# Reading an antibody interface on a cupin domain protein

The antibody Fv described here covered a stretch of β-sheet and its flanking loops on a cupin domain protein from Coriobacteriia. That surface mixed hydrophobic side chains with polar groups and exposed arginines.

Target sequence: MGLRNLPTDVARTLTSLIDDAEPGRISSCSLTRLSDACQITLLSFAAGESVSDEEYPADTMYYLLEGCASITFAQEGRAPVPLAAGEVFLVPAGVRHAVEPAGAIKLLQLSL

Starting antibody: VH: QITLKESGPTLVKPTQTLTLTCTFSGFSLSTSYTDVSWIRQPPGKALEWLASILYPSYIDYNPSLKSRLTVTKDTSKNQVVLTMTNMDPVDTATYYCARLDYEGRFYWGQGTLVTVSS VL: DIQMTQSPSSLSTSVGDRVTITCRASQDIFDNLAWYQQKPGKAPKLLIYDATSLQSGVASRFSGSGSGTDFTFTISSLQPEDVATYFCQQYYISSLTFGQGTKLEIK

Predicted starting complex, target first:
Amino acid sequence: MGLRNLPTDVARTLTSLIDDAEPGRISSCSLTRLSDACQITLLSFAAGESVSDEEYPADTMYYLLEGCASITFAQEGRAPVPLAAGEVFLVPAGVRHAVEPAGAIKLLQLSL
Amino acid sequence: QITLKESGPTLVKPTQTLTLTCTFSGFSLSTSYTDVSWIRQPPGKALEWLASILYPSYIDYNPSLKSRLTVTKDTSKNQVVLTMTNMDPVDTATYYCARLDYEGRFYWGQGTLVTVSS
Amino acid sequence: DIQMTQSPSSLSTSVGDRVTITCRASQDIFDNLAWYQQKPGKAPKLLIYDATSLQSGVASRFSGSGSGTDFTFTISSLQPEDVATYFCQQYYISSLTFGQGTKLEIK
Repeated sequence: MGLRNLPTDVARTLTSLIDDAEPGRISSCSLTRLSDACQITLLSFAAGESVSDEEYPADTMYYLLEGCASITFAQEGRAPVPLAAGEVFLVPAGVRHAVEPAGAIKLLQLSL
Repeated sequence: QITLKESGPTLVKPTQTLTLTCTFSGFSLSTSYTDVSWIRQPPGKALEWLASILYPSYIDYNPSLKSRLTVTKDTSKNQVVLTMTNMDPVDTATYYCARLDYEGRFYWGQGTLVTVSS
Repeated sequence: DIQMTQSPSSLSTSVGDRVTITCRASQDIFDNLAWYQQKPGKAPKLLIYDATSLQSGVASRFSGSGSGTDFTFTISSLQPEDVATYFCQQYYISSLTFGQGTKLEIK
């Protein structure tokens, strides 16, 4: 009911559920319905794509599945946080930030 | 009742920039989880996806048109705005905005016909 | 991109007949498929969402089936007001794609 687009018969890696985005794109598929409660999104960024100036009303976890990225902050003097495959980072609600890949990435975003 | 309405010019000259606005009623863009898409249909032809603003705030563009498109959200006016530069007669189409609701259903605006000619 | 291949491109049949239209996705889209009706000069009207779910206010003669890559839309008994173009749409990934449409006419 709450979770969608996940296998129920043979286990698969999360990275296999979304193809590499075509050049110039960020592709996404949702693993949940849109709701106020919980949003889980699987994302693929083509090389050279990024998301800037983000601010969410909910706490947001980034789990990097493939590639390398950093999370940067609007707050002056705050150092970027490097994020490697297998690592997670929590951005609290209301914190302005950007997700800046080093090349193509795949990531899982969870907002509560 | 949530509704969407497209507004903007119906006639544009070649090389001009088109600006279309999708206005929402019945919910707030600043507090609601929603995806909003721009889609066009040339007369007698299939629908073509242009761009989307995806929850939480990712923007995806049709790569063949990306250099000409900008989509922005104006939460104070409860609007999503599409800008398309360097218009050409082949861009003549009905332009729609659509939203995906939390149950997986797409709701479409009425559409606005934009004609590009001298 | 996920390509949607729809068939047939046109169909002419009689009132009361069963109508079947198919869409095939180029990859697994689970149940993320919608079916629309569009009449000339009008916005698309949603008939079926999530491959099989009937939209509120839509006649029960319309139905959808399938999952994964192969999907079928059915009108159980064609009515005169069903003359329109029908098409599918995937929404599994953010780059929305549409079938080319099936123009349905009555003999």

All structures and effects on binding were computed, and none was measured. HC and LC mark the antibody's heavy and light chains, and residues without either label belong to the target. Numbering is sequential along each chain. Each variant was built on and compared with the current lead, initially the starting antibody.

## 1. HC Leu100Glu

HC Leu100Glu left predicted affinity about the same. This CDR-H3 leucine had only grazed Leu34, and glutamate found no steady partner, so little contact was at stake. Nearby, HC Tyr102 picked up contact with Asp36.

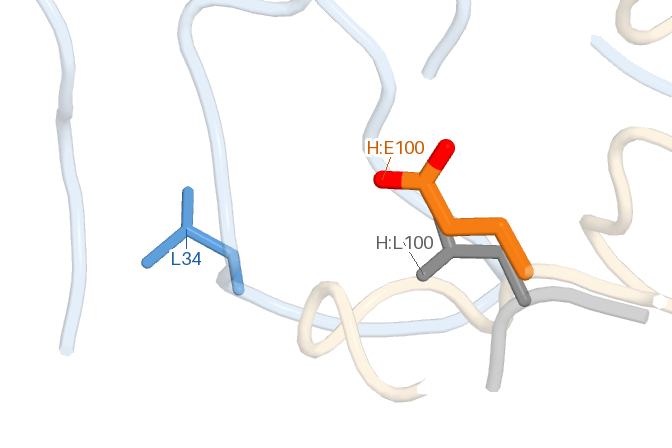
HC Leu100Glu is shown with the old side chain in gray, the new one in orange and target Leu34 in blue. Only one of the repeated predictions is pictured each time, with dashes for its possible hydrogen bonds; only those that persist from model to model count as bonds in the text.

## 2. HC Tyr58Val

With HC Tyr58Val, the modelled interface neither improved nor deteriorated. The CDR-H2 tyrosine had rested against Leu43, Val51 and Gln109, hydrogen-bonding to the last. Valine leaned on Ile26 instead, perhaps compensating with a different hydrophobic contact.

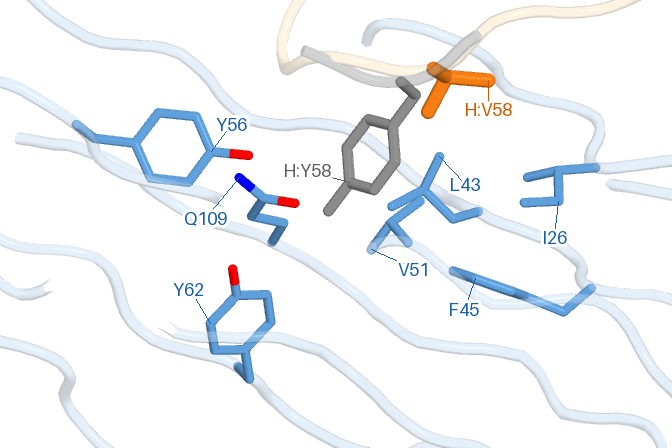
HC Tyr58Val is shown among target Ile26, Leu43, Val51 and Gln109.

## 3. HC Asp60Gln + LC Asn32Gln

HC Asp60Gln + LC Asn32Gln was predicted to diminish binding. HC Asp60 had formed a salt bridge with Arg25 and touched Ile26, while LC Asn32 had hydrogen-bonded to Arg4 and Asn5. The variant could not be placed reliably on the target, leaving the lost charge and the longer amide as possible causes.

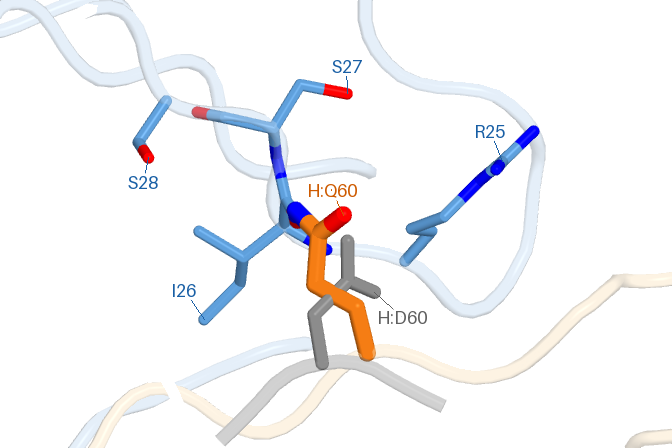
HC Asp60Gln is shown beside target Arg25 and Ile26.

## 4. LC Ser94Gln

Predicted affinity held steady with LC Ser94Gln. The CDR-L3 serine had hydrogen-bonded to the backbone of Ser28 through both its own backbone and its hydroxyl. Glutamine only brushed that residue, suggesting that these bonds were dispensable.

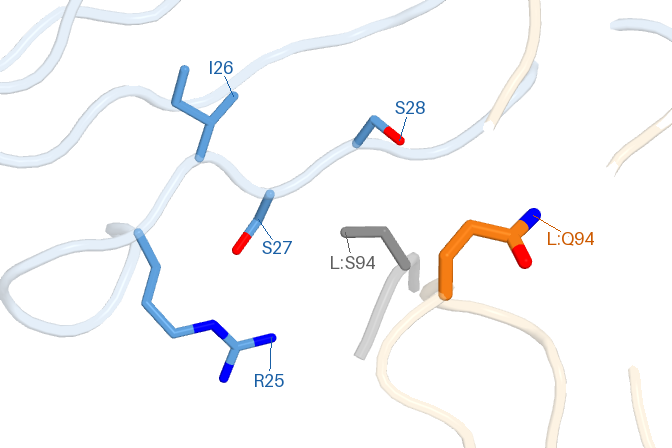
LC Ser94Gln is shown along target Arg25 to Ser28.

## 5. LC Asp31His

Predicted affinity decreased with LC Asp31His. The CDR-L1 aspartate had paired with Arg4, whereas histidine made no lasting contact. A mostly neutral ring cannot replace a carboxylate in a salt bridge, which probably explained the decline.

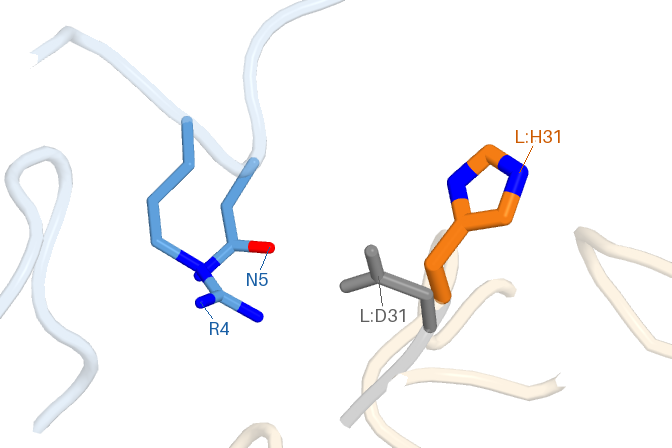
LC Asp31His is shown near target Arg4 and Asn5.

## 6. LC Asn32Gly + LC Ser95Asn

The modelled interface deteriorated with LC Asn32Gly + LC Ser95Asn. Glycine gave up the hydrogen bonds to Arg4 and Asn5, and LC Asn95 lay against Arg25 without serine's hydrogen bond. The salt bridge from LC Asp31 to Arg4 also disappeared.

LC Phe30 gained contact with Pro7 and Leu17, and HC Tyr102 formed a backbone hydrogen bond with Leu34. These apparently did not offset the polar losses, though neither edit could be blamed alone.

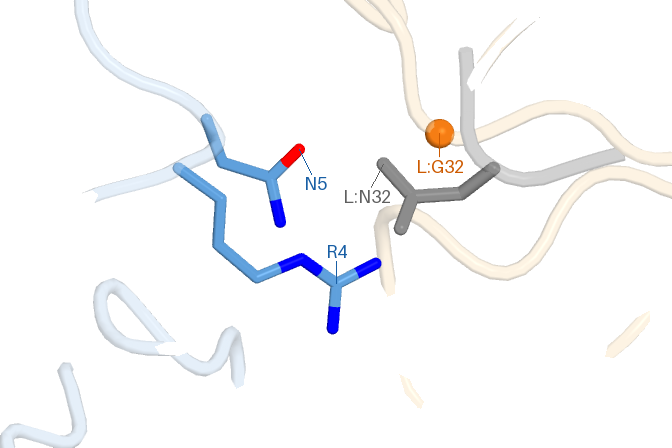
LC Asn32Gly is shown beside target Arg4 and Asn5.

## 7. HC Leu100Ile

HC Leu100Ile made no appreciable difference to predicted binding. Both isomers only skimmed Leu34, so moving the side chain's branch point changed little at the interface.

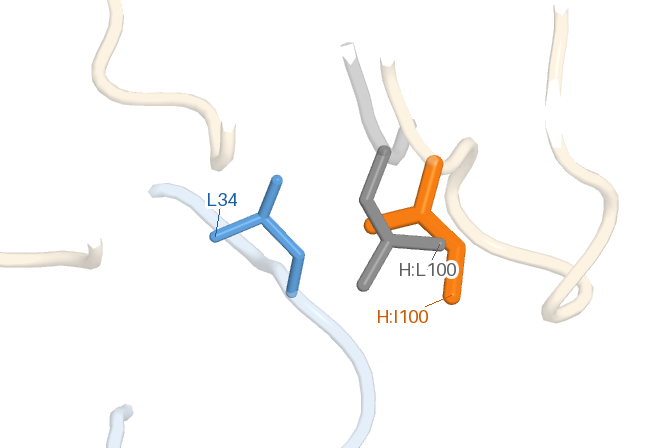
HC Leu100Ile is shown next to target Leu34.

## 8. LC Ile93His + LC Ser95Arg

Together, LC Ile93His + LC Ser95Arg decreased predicted affinity. LC Ile93 had lightly touched Ser28 and Cys29, and LC Ser95 had hydrogen-bonded to Arg25. An arginine facing Arg25 may have been repelled, but no dependable structure emerged to support this or separate the edits.

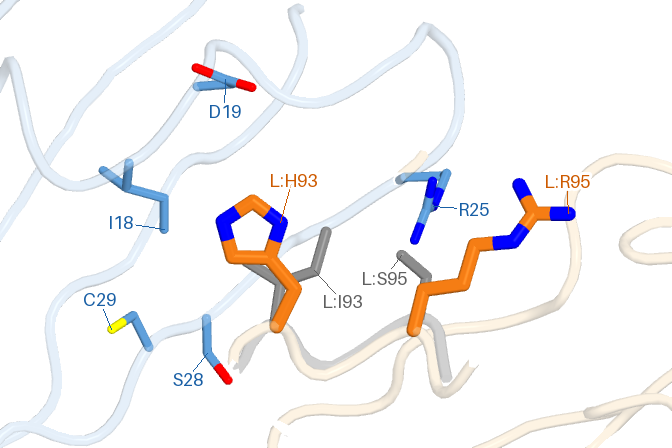
LC Ile93His + LC Ser95Arg is shown with target Ile18, Arg25, Ser28 and Cys29.

## 9. LC Asn32Tyr + LC Ser94Leu

LC Asn32Tyr + LC Ser94Leu was predicted to diminish binding. The hydrogen bonds from LC Asn32 to Arg4 and Asn5 gave way to a tyrosine lying against Leu3 and Arg33 and bonding to the Leu3 backbone. LC Leu94 made a backbone hydrogen bond to Asn5 in place of serine's bonds to Ser28.

The antibody also shifted on the target. HC Asp35 now paired with Arg4, while HC Tyr58 left Val51 and Gln109 and met Ser28. The bulkier pair may not have fitted the original arrangement.

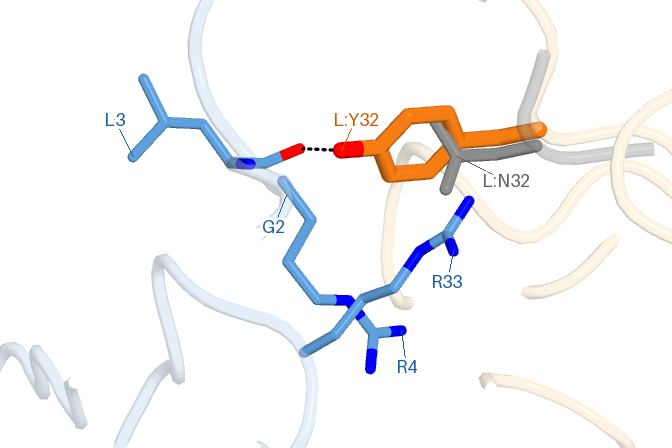
LC Asn32Tyr is shown near target Leu3, Arg4 and Arg33, with the old antibody superimposed on the new pose.

## 10. HC Tyr55Phe

The modelled interface was essentially unchanged by HC Tyr55Phe. Either ring sat against Gln39, suggesting that the hydroxyl of this CDR-H2 residue contributed little.

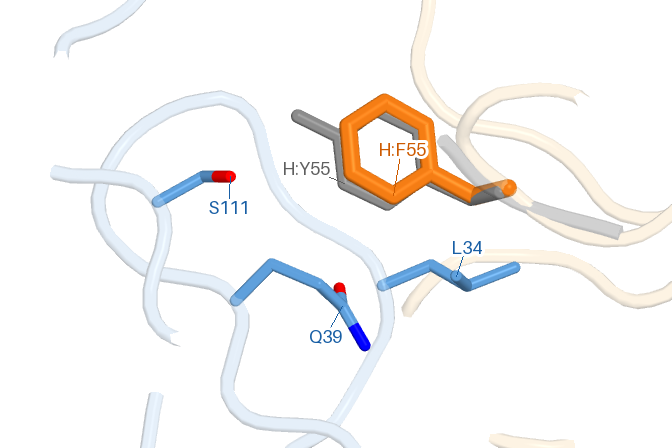
HC Tyr55Phe is shown with target Leu34, Gln39 and Ser111.

## 11. LC Tyr92Asp

Predicted affinity decreased sharply with LC Tyr92Asp. This CDR-L3 tyrosine had nestled against Asn5 and Cys29 and hydrogen-bonded to the backbone of Leu17. No reliable binding arrangement was found for the variant. A short, charged aspartate probably could supply neither the ring's surface nor its reach.

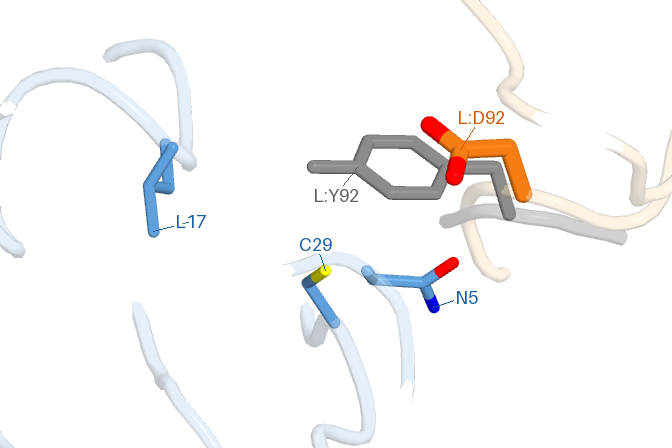
LC Tyr92Asp is shown among target Asn5, Leu17 and Cys29.

## 12. HC Tyr102Ser

HC Tyr102Ser was predicted to boost binding, and this variant replaced the starting antibody as the current lead. The CDR-H3 tyrosine had pressed against Leu34, whereas serine only grazed Arg33 and Leu34. Meanwhile HC Tyr33 gained contact with Leu34 and LC Phe30 with Leu17, although HC Pro56 lost Gln109. Removing the ring may have let the other loops settle more favorably.

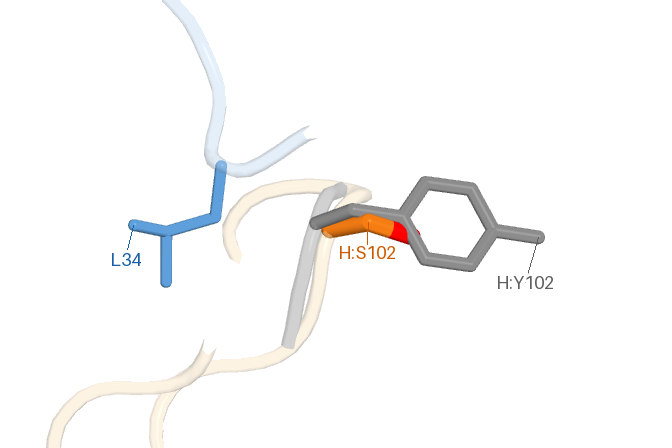
HC Tyr102Ser is shown beside target Leu34.

## 13. LC Asp28Arg

With LC Asp28Arg, the modelled interface deteriorated. In the current lead, this CDR-L1 aspartate formed a salt bridge with Arg12. The edit put positive charges side by side, probably turning attraction into repulsion, and LC Phe30 lost its contact with Leu17.

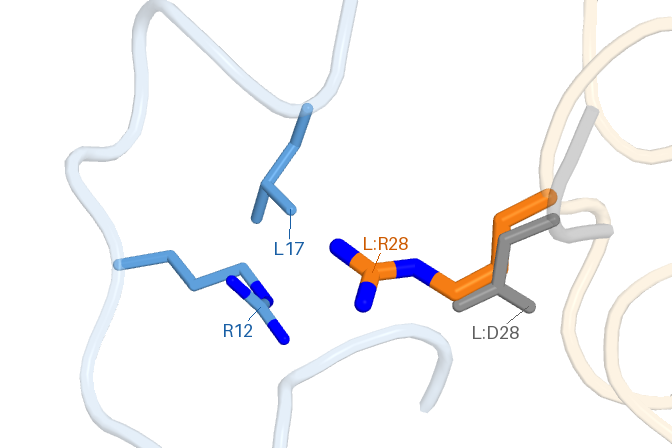
LC Asp28Arg is shown with target Arg12 and Leu17.

## 14. HC Tyr58Trp + LC Ile93Gly

HC Tyr58Trp + LC Ile93Gly left predicted affinity roughly level. Tryptophan kept tyrosine's contacts, including the hydrogen bond to Gln109, and also reached Phe45. Glycine surrendered the contact that LC Ile93 made with Ile18 in the current lead, and Arg25 lost its bonds to LC Asp1 and LC Ser95. Gains and losses may have cancelled.

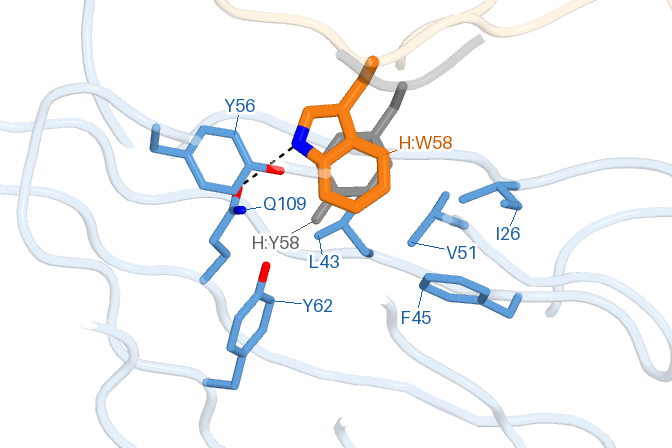
HC Tyr58Trp is shown among target Leu43, Phe45, Val51 and Gln109.

## 15. HC Ser102Arg

HC Ser102Arg was predicted to diminish binding. Arginine replaced serine's light touch on Arg33 and Leu34 with a salt bridge to Asp36, so the contacts alone did not explain the result. Since serine also outperformed tyrosine, this position may have favored a small side chain.

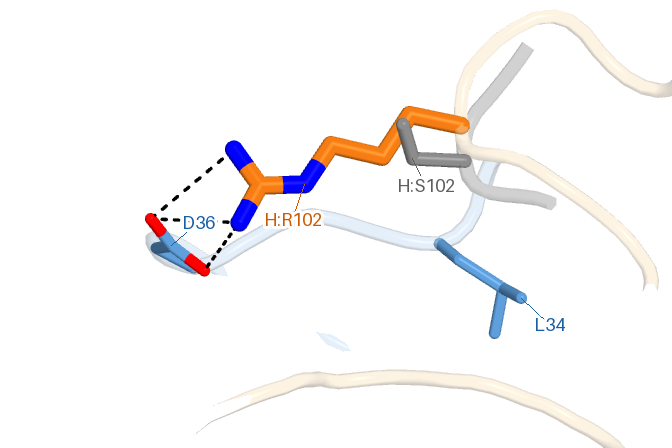
HC Ser102Arg is shown near target Leu34 and Asp36.

## 16. HC Tyr58Leu + HC Asp60His

Predicted binding stayed about the same with HC Tyr58Leu + HC Asp60His. Of tyrosine's partners, leucine retained only Val51. Histidine gave up the salt bridge to Arg25 but lay along Ile26, Ser27 and Ser28, which may have made up the difference.

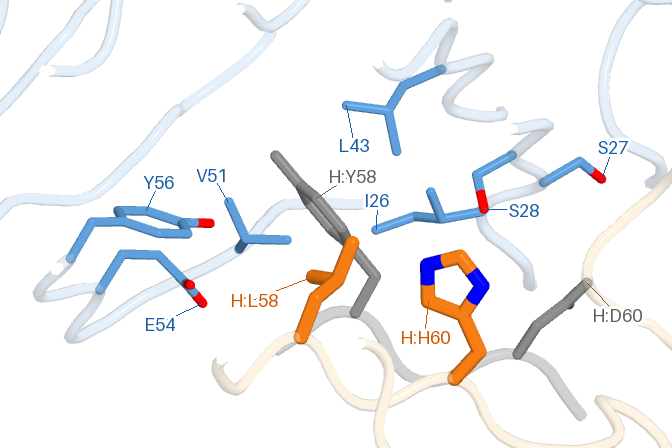
HC Tyr58Leu + HC Asp60His is shown with target Ile26, Ser27, Ser28, Leu43 and Val51.

## 17. HC Ser32Gly + HC Asp35Leu

Predicted affinity increased greatly with HC Ser32Gly + HC Asp35Leu, and both CDR-H1 edits were carried forward. HC position 32 had no steady target contact before or after. HC Asp35 had sat against Leu34, which the new leucine touched only lightly. Elsewhere, HC Leu54 gained contact with Leu34 and the HC Tyr61 backbone bonded to Arg25. HC Lys66 lost its salt bridge to Glu49, and LC Ser95 its hydrogen bond to Arg25.

Burying a carboxylate against a hydrophobic side chain costs it favorable contact with water, so removing that charge plausibly helped. Glycine may also have let the loop adjust, and neither edit was tested alone.

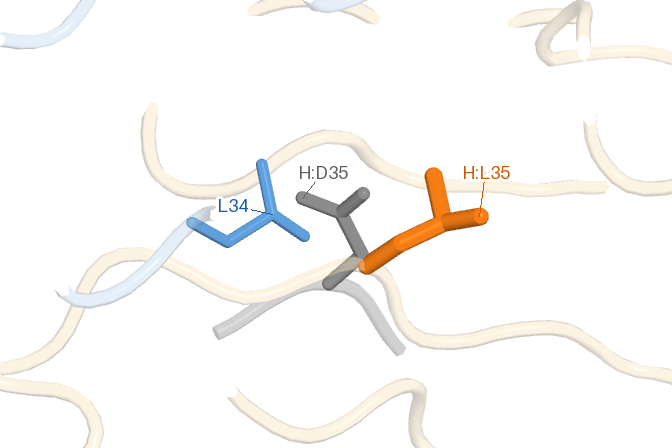
HC Asp35Leu is shown beside target Leu34.

## What this target wants from a binder

The best design carried HC Ser32Gly + HC Asp35Leu + HC Tyr102Ser. It was predicted to bind far better than the starting antibody, with a confidently modelled interface.

Final antibody: VH: QITLKESGPTLVKPTQTLTLTCTFSGFSLSTGYTLVSWIRQPPGKALEWLASILYPSYIDYNPSLKSRLTVTKDTSKNQVVLTMTNMDPVDTATYYCARLDSEGRFYWGQGTLVTVSS VL: DIQMTQSPSSLSTSVGDRVTITCRASQDIFDNLAWYQQKPGKAPKLLIYDATSLQSGVASRFSGSGSGTDFTFTISSLQPEDVATYFCQQYYISSLTFGQGTKLEIK

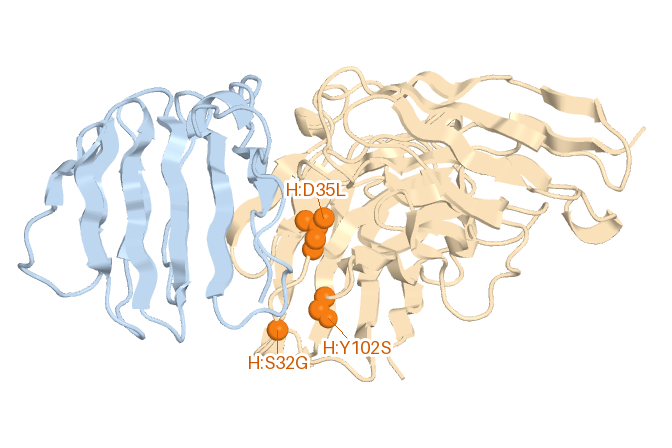
The whole final complex is shown with the target in pale blue, the antibody in pale orange and the side chains that differ from the start as orange spheres.

On the light chain, the predictions favored keeping the existing partners: acidic LC Asp28 and LC Asp31 opposite Arg12 and Arg4, and LC Tyr92, whose ring met Asn5 and Cys29 while its hydroxyl reached the Leu17 backbone. The short amide of LC Asn32 also seemed worth preserving, although it was only replaced alongside other edits.

On the heavy chain, they favored hydrophobic company for Leu34, supplied by HC Leu54 and HC Leu100, together with a small residue at HC 102 and the pairing of HC Gly32 with HC Leu35. HC 58 accepted several aromatic or aliphatic side chains, and HC 55 did not need its hydroxyl.

The predictions argued against removing or reversing the CDR-L1 negative charges, replacing the LC 92 ring with a short acid, and putting bulk at HC 102, even when that bulk brought a new salt bridge.